The starting design was an antibody Fv, modelled against a DUF2922 domain-containing protein from Clostridium.

Target sequence: MEYTLAMNFLTESGLKTTLSVSGVKTSLTKDEVNALMDIVISKNIFETNSGDLVKKAGAQLTQRQVTKFDVA

Starting design: VH: EVQLVESGGGLIQPGGSLRLSCSASEFTPNILAGTWVRQAPGKGLEWVSIIILGGLIFYADSVKGRFSISRDDSRNTLYLQMNSLRAEDTAVYYCAREEYDGGSPSYGFRYQIWGQGTMVTVSS VL: QSALTQPPSASGSPGQSVTISCTGTRSDSRITRYASWYQQHPGKAPKLIISESPNPPSGVPARFSGSKSGNRASLTVSGLQTEDEADYYCSSSVGGRPGEVFGTGTKVTVL

In silico complex, binder last:
């Protein structure tokens, strides 16, 4: 099982962009996600052609599960 | 005051592996960022890798695919696994950190706490 | 190779001021947003002396100050003392790459 966090941001020009992180812990809280997104903005980790990331625009955590069936 | 101590350096031949450790003198549960910075003899500082609160991990292009950063929160210890070592990896390796005080993060990283470094020599 | 370029050396007599520049390349530098400065004495770890504020953090002498304008950041050491003889590195970020970069370094000599 693998969890993926998708974090949506607005750039300085108002365009939406998404940063995705795979393999995150299964017990992420809203406060932890907020803190991480605040760090991404304040530490200037990513820059785009449409400017820096300046605003949080949502996030989602996705779980993928695969069940295999042995069908002869 | 938190003190950082690196260990695990030494002499290794090209293609070998080493695991560096960075231990803190006391437990600090809210680390904003832990980073490795290296300095080849007589050269400047070169950022290597960072692990950020929430598990975000980044690497310099020169080490991506060969080095792996990790944390053990229960031991308050930062690690750097170095595989497929090359002569150009020869350097003093420093760990450093920025602590998270629960307020708004500052603009830019502030590495307030540094270890004294551990020497890695890659030589045939 | 560094996105941040510093003069290799600077010098001054005790009591004088020394200013060190840090200049970003056009395509890679975000020095317009922030610049930090680290001091390193021989055989020692780097020490943070200037962050996003022009004033030094607690525990760093007030004679250190930072400024920036355009793609250039500056560190000024006023009232130069012999213990200020060290290497100085600026740091910032570059576009499209995570993490920080360090400048090429400046050796300050006290005459």
């Amino acid at each position: 099982m693998e969890y993926t966090l998708a974090m949506n941001f607005l750039t300085e020009s108002g365009l939406k962009t998404t940063l995705s992180v795979s393999g995150v812990k299964t017990s992420l809280t809203k406060d932890e996600v907020n803190a991480l997104m605040d760090i991404v903005i304040s530490k200037n980790i990513f820059e785009t052609n449409s400017g820096d990331l300046v605003k949080k625009a949502g996030a989602q955590l996705t779980q993928r599960q695969v069940t295999k069936f042995d069908v002869a | 005051e938190v003190q950082l101590v690196e260990s695990g350096g030494g002499l290794i031949q090209p293609g070998g592996s080493l695991r560096l450790s960075c231990s803190a003198s006391e437990f600090t549960p809210n680390i904003l960022a832990g980073t490795w910075v290296r300095q080849a003899p007589g050269k400047g500082l070169e950022w290597v890798s960072i692990i950020i609160l929430g598990g975000l991990i980044f690497y310099a292009d020169s080490v991506k695919g060969r080095f792996s950063i990790s944390r053990d929160d229960s031991r308050n210890t930062l690690y750097l696994q170095m595989n497929s070592l090359r002569a150009e990896d020869t350097a003093v390796y420093y760990c450093a950190r920025e602590e998270y005080d629960g307020g708004s993060p500052s603009y830019g990283f502030r590495y307030q706490i540094w270890g004294q470094g551990t020497m890695v020599t890659v030589s045939s | 190779q560094s996105a941040l370029t510093q003069p290799p050396s600077a010098s001054g007599s005790p009591g004088q001021s020394v200013t060190i520049s840090c200049t970003g390349t056009r395509s890679d530098s975000r020095i317009t947003r922030y610049a930090s400065w680290y001091q390193q004495h021989p055989g020692k770890a780097p020490k943070l002396i200037i962050s996003e504020s022009p004033n030094p953090p607690s525990g760093v002498p007030a004679r250190f100050s930072g400024s920036k304008s355009g793609n250039r950041a500056s560190l000024t050491v006023s009232g130069l003392q012999t213990e200020d003889e060290a290497d100085y590195y600026c740091s910032s970020s570059v576009g499209g790459r995570p993490g920080e970069v360090f400048g090429t370094g400046t050796k300050v000599t006290v005459l």

All structures and binding changes described here were predicted by a computational model rather than observed. Numbering is sequential along each chain; binder residues are marked VH or VL, and all others belong to the target.

The Fv sat over a target helix and the following loop. At the helix's end, K43 formed a salt bridge with VH E98, hydrogen-bonded to VH S106 and the VH G108 backbone, and lay against VH L32 and VH F109. VH L32, VH L53 and VH P105 covered I39, while VH F58 met F46. VL R30 and VL R33 paired with the acidic E47 and D52, respectively.

## Candidate 1: VL R97S

VL R97S scored about level with the starting design, which remained the running best. Arginine and serine both only grazed I45, suggesting that this CDR-L3 side chain contributed little.

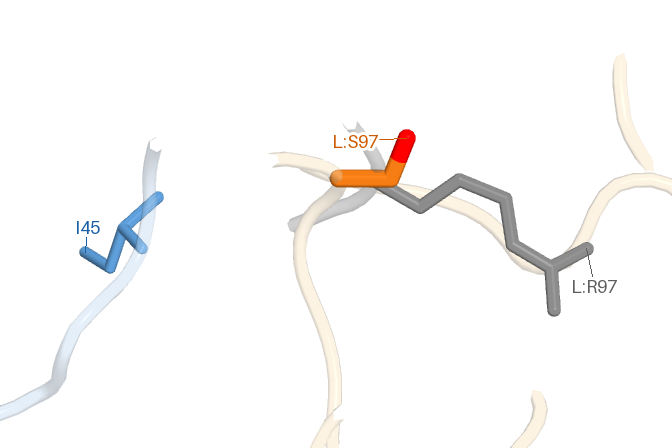
VL R97S beside target I45, with the old side chain in gray, the new one in orange and the target in blue. Only one of the repeated predictions is pictured each time, with dashes for its possible hydrogen bonds; the description keeps to bonds found in a majority of the models.

## Candidate 2: VH L32V + VH E98T + VH S106Q

VH L32V + VH E98T + VH S106Q ranked lower than the running best. All three original residues had engaged K43, through packing, a salt bridge and hydrogen bonds. Threonine lacks glutamate's charge, so the lysine may have been held less well, but the model could not place this candidate reliably.

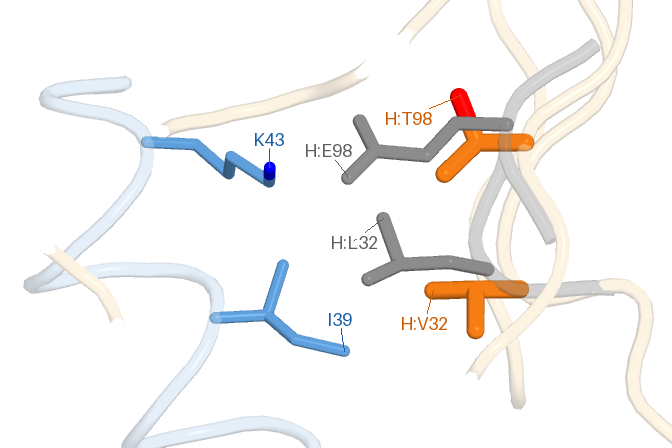
VH L32V and VH E98T near target I39 and K43, with the variant laid onto the earlier design's pose.

## Candidate 3: VH P105K

VH P105K left the ranking essentially unchanged and was not kept. The CDR-H3 proline had rested on D38, I39 and S42, whereas lysine retained only S42. Rearranged backbone hydrogen bonds and a new contact between VL P98 and F46 may have compensated.

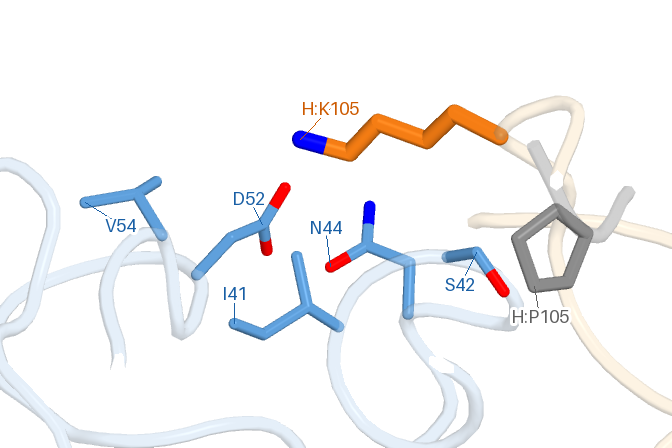
VH P105K near target S42, N44 and D52, with the old binder laid onto the new pose.

## Candidate 4: VH E98Q + VH F109Y + VL R33K

With VH E98Q + VH F109Y + VL R33K, the design was less likely to bind, by the model. The original residues had supplied salt bridges to K43 and D52, and packing against K43 and I45. Neutralizing VH E98 was one plausible cost, but the new pose was too uncertain to interpret.

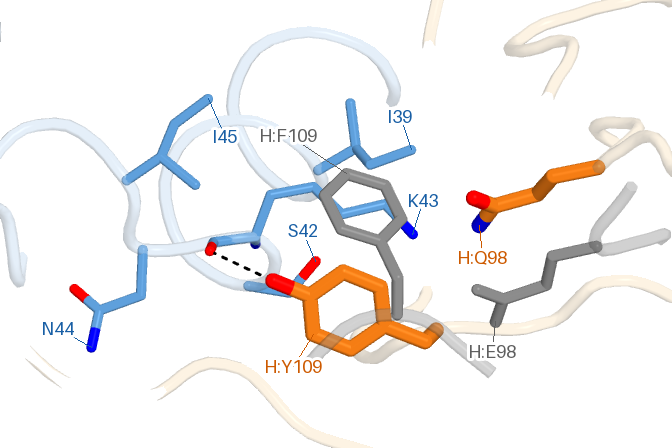
VH F109Y and VH E98Q near target I39, K43 and I45.

## Candidate 5: VH G54L

VH G54L scored far above the starting design and became the running best. Glycine, lacking a side chain, had scarcely reached L36 from CDR-H2. Leucine packed against L28, E32 and L36, while VH L53 gained A35 and L36, and VH L56 gained L19. The benefit probably came from burying a largely hydrophobic patch that had been left uncovered.

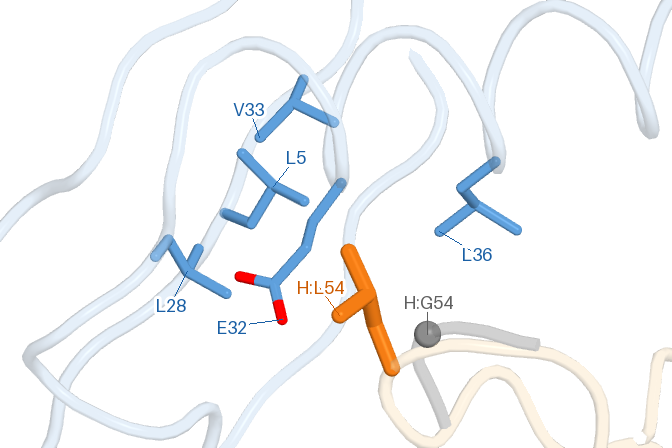
VH G54L among target L28, E32 and L36.

## Candidate 6: VH L54Y + VH Y100S + VL R33H

The modelled interface deteriorated with VH L54Y + VH Y100S + VL R33H. Tyrosine kept leucine's three partners, but VH L53 lost A35 and L36, and VH S100 gave up a marginal contact with A35. Histidine, shorter than arginine and usually neutral, lost the D52 salt bridge and N44 hydrogen bond. Any of these changes could have contributed.

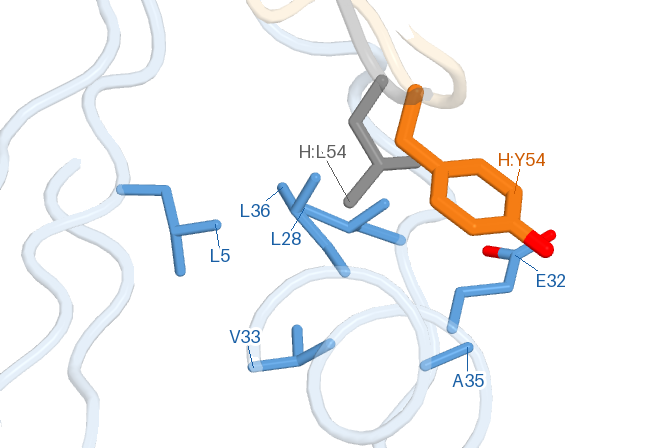
VH L54Y near target L28, E32, A35 and L36.

## Candidate 7: VH I52L + VL R33K + VL G95P

VH I52L + VL R33K + VL G95P was expected to be a stronger binder, and all three replacements joined the running best. VH L52 settled against L36 and I45, which isoleucine had only brushed, and VL P95 packed against E47. VL K33 preserved the D52 salt bridge but released N44, and VH L56 lost L19. Closer packing probably outweighed these losses, though no single replacement could be credited.

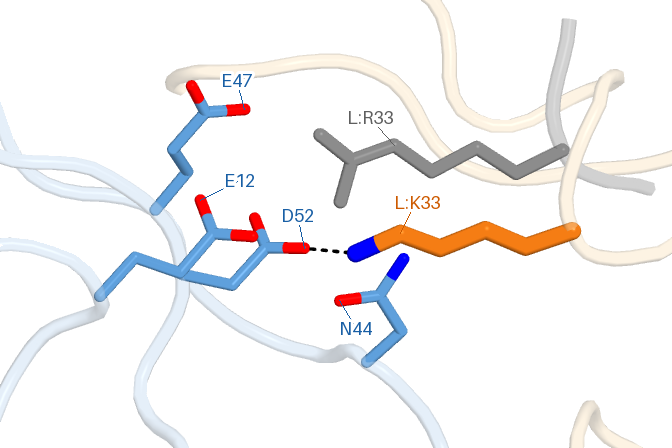
VL R33K near target N44, E47 and D52.

## Candidate 8: VH L54Y

On its own, VH L54Y scored below the running best. Tyrosine again met L28, E32 and L36, but VH L56 lost L36, and gains around N44 and I45 did not rescue the candidate. The broad ring with its polar hydroxyl presumably fitted this patch less well than leucine.

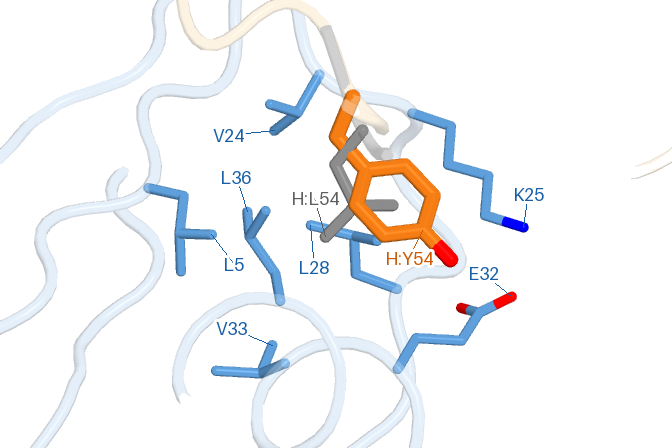
VH L54Y near target V24, L28, E32 and L36.

## Candidate 9: VH F58L

The modelled interface improved with VH F58L, which was carried into the running best. Phenylalanine had by now been resting on I45 alone, whereas leucine reached both I45 and F46. VH I50 also gained I45, and VH L52 gained I39 and F46. The smaller side chain apparently let CDR-H2 sit more snugly on this hydrophobic surface.

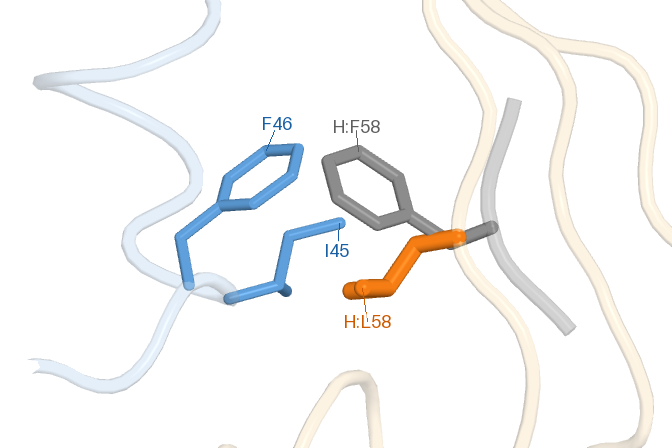
VH F58L beside target I45 and F46.

## Candidate 10: VH I50P

VH I50P ranked far lower than the running best. Isoleucine's contact with I45 disappeared, VH L52 lost I39 and F46, and VL S93 lost its hydrogen bond to the N44 backbone. Proline restricts the backbone and lacks an amide hydrogen, so it may have distorted the strand entering CDR-H2.

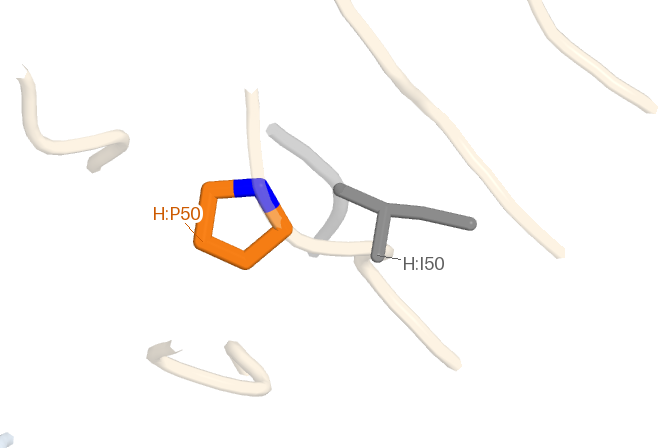
VH I50P with the old binder laid onto the new pose and no target residue close enough to draw.

## Candidate 11: VH L32Y + VH L53N + VL S93W

By the model, VH L32Y + VH L53N + VL S93W was far less likely to bind. VH Y32 kept I39 but lost K43, and the polar VH N53 kept L36 but lost A35 and I39. VL W93 exchanged the N44 hydrogen bond for packing against I45. VH R110 also came near K43, bringing like charges together, so there were several possible causes.

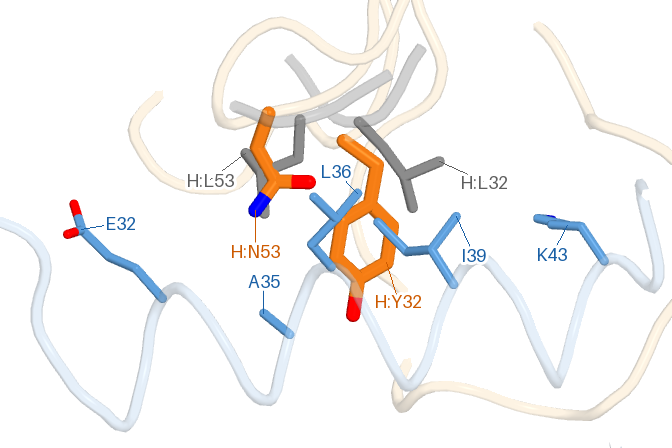
VH L53N and VH L32Y near target A35, L36, I39 and K43.

## Candidate 12: VH E98D + VH P105I + VL G96Y

VH E98D + VH P105I + VL G96Y ranked alongside the running best and was not adopted. Aspartate preserved the K43 salt bridge, isoleucine held D38 and I39 but not S42, and tyrosine, like glycine, only skimmed E47. Gains and losses elsewhere seemed to balance. Charge may therefore have mattered more than length at VH position 98.

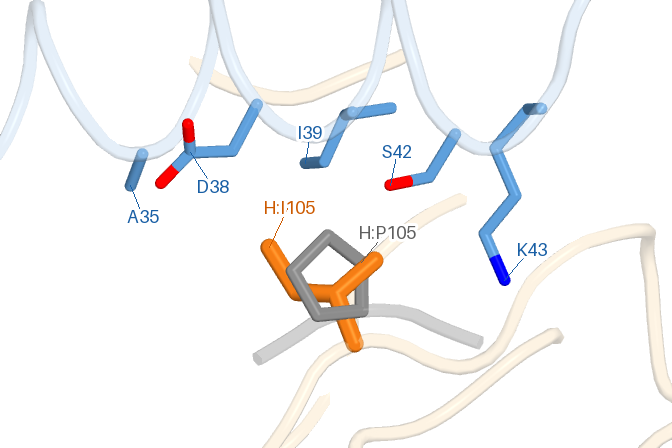
VH P105I near target D38, I39 and S42.

## Candidate 13: VH L54V

VH L54V was expected to be a much weaker binder. Valine kept L28 and L36 and added V24, but lost E32, while VH L53 lost L36. These modest shifts did not fully explain so large a drop. Valine is shorter and branches nearer the backbone, so it probably filled the space less completely.

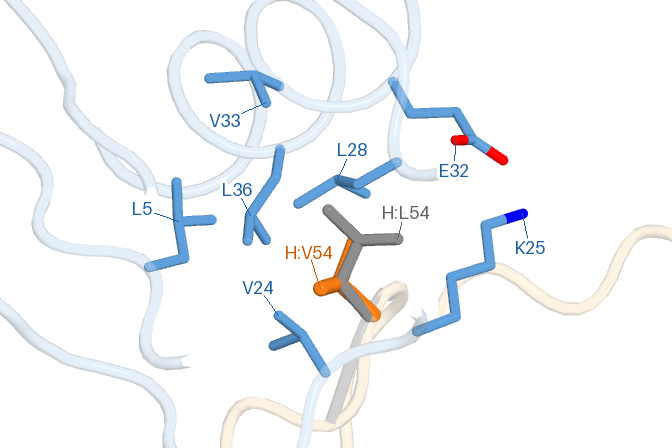
VH L54V among target V24, L28, E32 and L36.

## Candidate 14: VH L54G + VH L58F + VL P95G

VH L54G + VH L58F + VL P95G, which restored three starting residues, scored far below the running best. VH G54 gave up the packing on L28, E32 and L36, VH F58 lost I45, and VH L52 lost L36 and I39. Neither residue at VL position 95 made a steady contact. Given candidates 5 and 9, the two VH reversions were the likely causes.

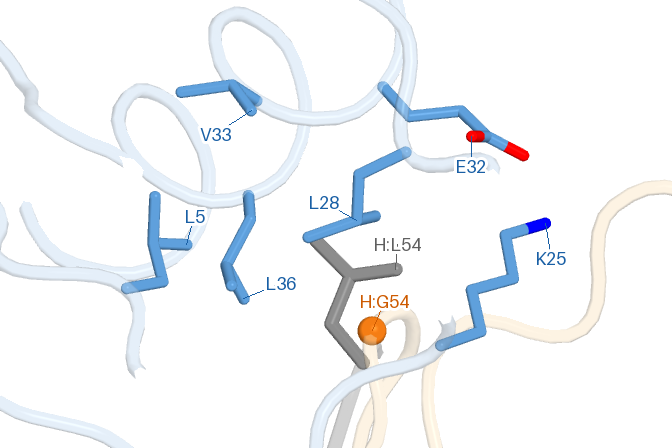
VH L54G near target L28, E32 and L36.

## Candidate 15: VH I50K

With VH I50K, the modelled interface deteriorated sharply. Lysine lost isoleucine's contact with I45 and found no lasting partner on the target. VH L32 lost K43, and VH L52 lost I39 and F46, just as VH L52 had with proline. Both results suggested that VH I50 provided hydrophobic support for its neighbours.

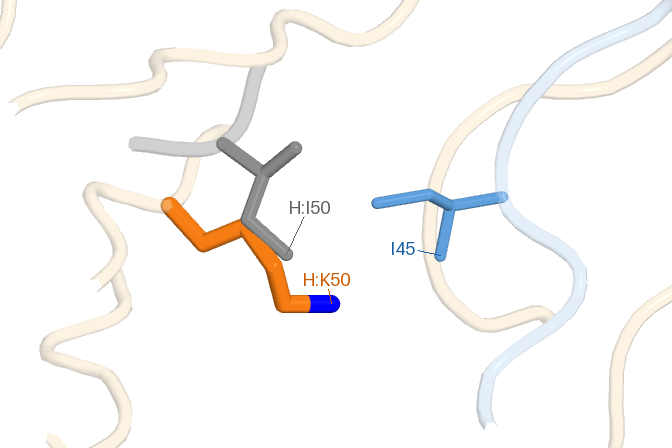
VH I50K beside target I45.

## Candidate 16: VH L54F + VH L58A + VL S93R

VH L54F + VH L58A + VL S93R ranked far lower. Phenylalanine retained leucine's partners, and arginine hydrogen-bonded to the backbone of F46 as well as N44. However, the small VH A58 lost I45, VH L52 lost L36 and I39, and VH L53 lost A35. Looser CDR-H2 packing was a plausible cause, although the replacements' effects could not be separated.

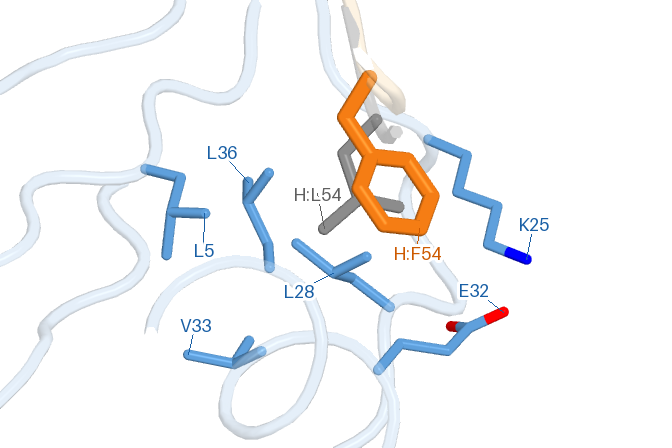
VH L54F among target L28, E32 and L36.

## Candidate 17: VL R97Y

VL R97Y made no appreciable difference to predicted binding, and the running best stood. Both side chains only brushed E47. As in candidate 1, this position seemed too peripheral to matter.

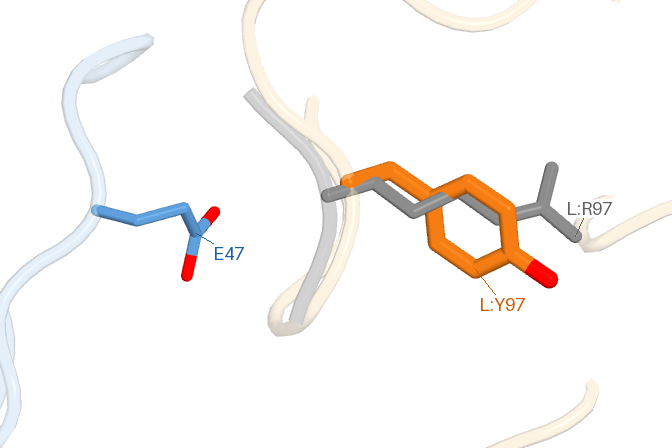
VL R97Y beside target E47.

## The final design and what the target favored

Candidate 9 was the overall best, carrying VH I52L + VH G54L + VH F58L + VL R33K + VL G95P. It ranked far higher than the starting design, and its interface was predicted with confidence.

Final design: VH: EVQLVESGGGLIQPGGSLRLSCSASEFTPNILAGTWVRQAPGKGLEWVSIILLLGLILYADSVKGRFSISRDDSRNTLYLQMNSLRAEDTAVYYCAREEYDGGSPSYGFRYQIWGQGTMVTVSS VL: QSALTQPPSASGSPGQSVTISCTGTRSDSRITKYASWYQQHPGKAPKLIISESPNPPSGVPARFSGSKSGNRASLTVSGLQTEDEADYYCSSSVPGRPGEVFGTGTKVTVL

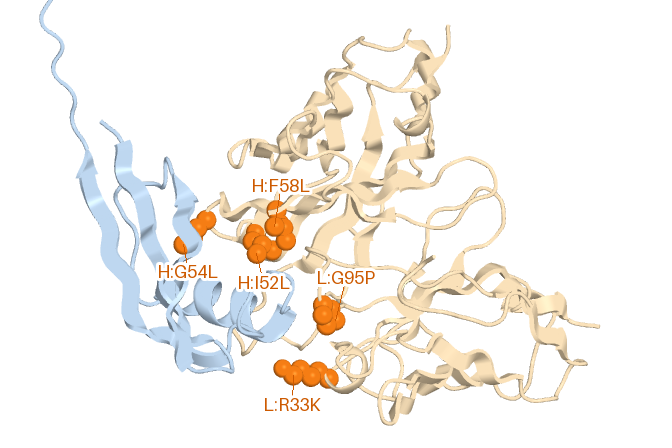
The final complex, with the target in pale blue, the binder in pale orange and the side chains that differ from the start as orange spheres.

The predictions favored an aliphatic CDR-H2 surface over target L28, L36, I39, I45 and F46, built from VH I50 and leucines at VH positions 52, 53, 54, 56 and 58. Shape appeared to matter alongside hydrophobicity: leucine outranked glycine, valine and tyrosine at VH position 54, and phenylalanine at VH position 58.

The higher-ranking designs also kept an acidic residue at VH position 98 for K43, with VH L32 and VH F109 packed around that lysine, and a basic residue at VL position 33 for D52. These preferences were less certain, because those positions changed only in combinations. VH position 105 and VL position 97 tolerated the replacements tried. Above all, the predictions favored keeping CDR-H2 closely packed, avoiding proline or lysine at VH position 50 and an undersized residue at VH position 54.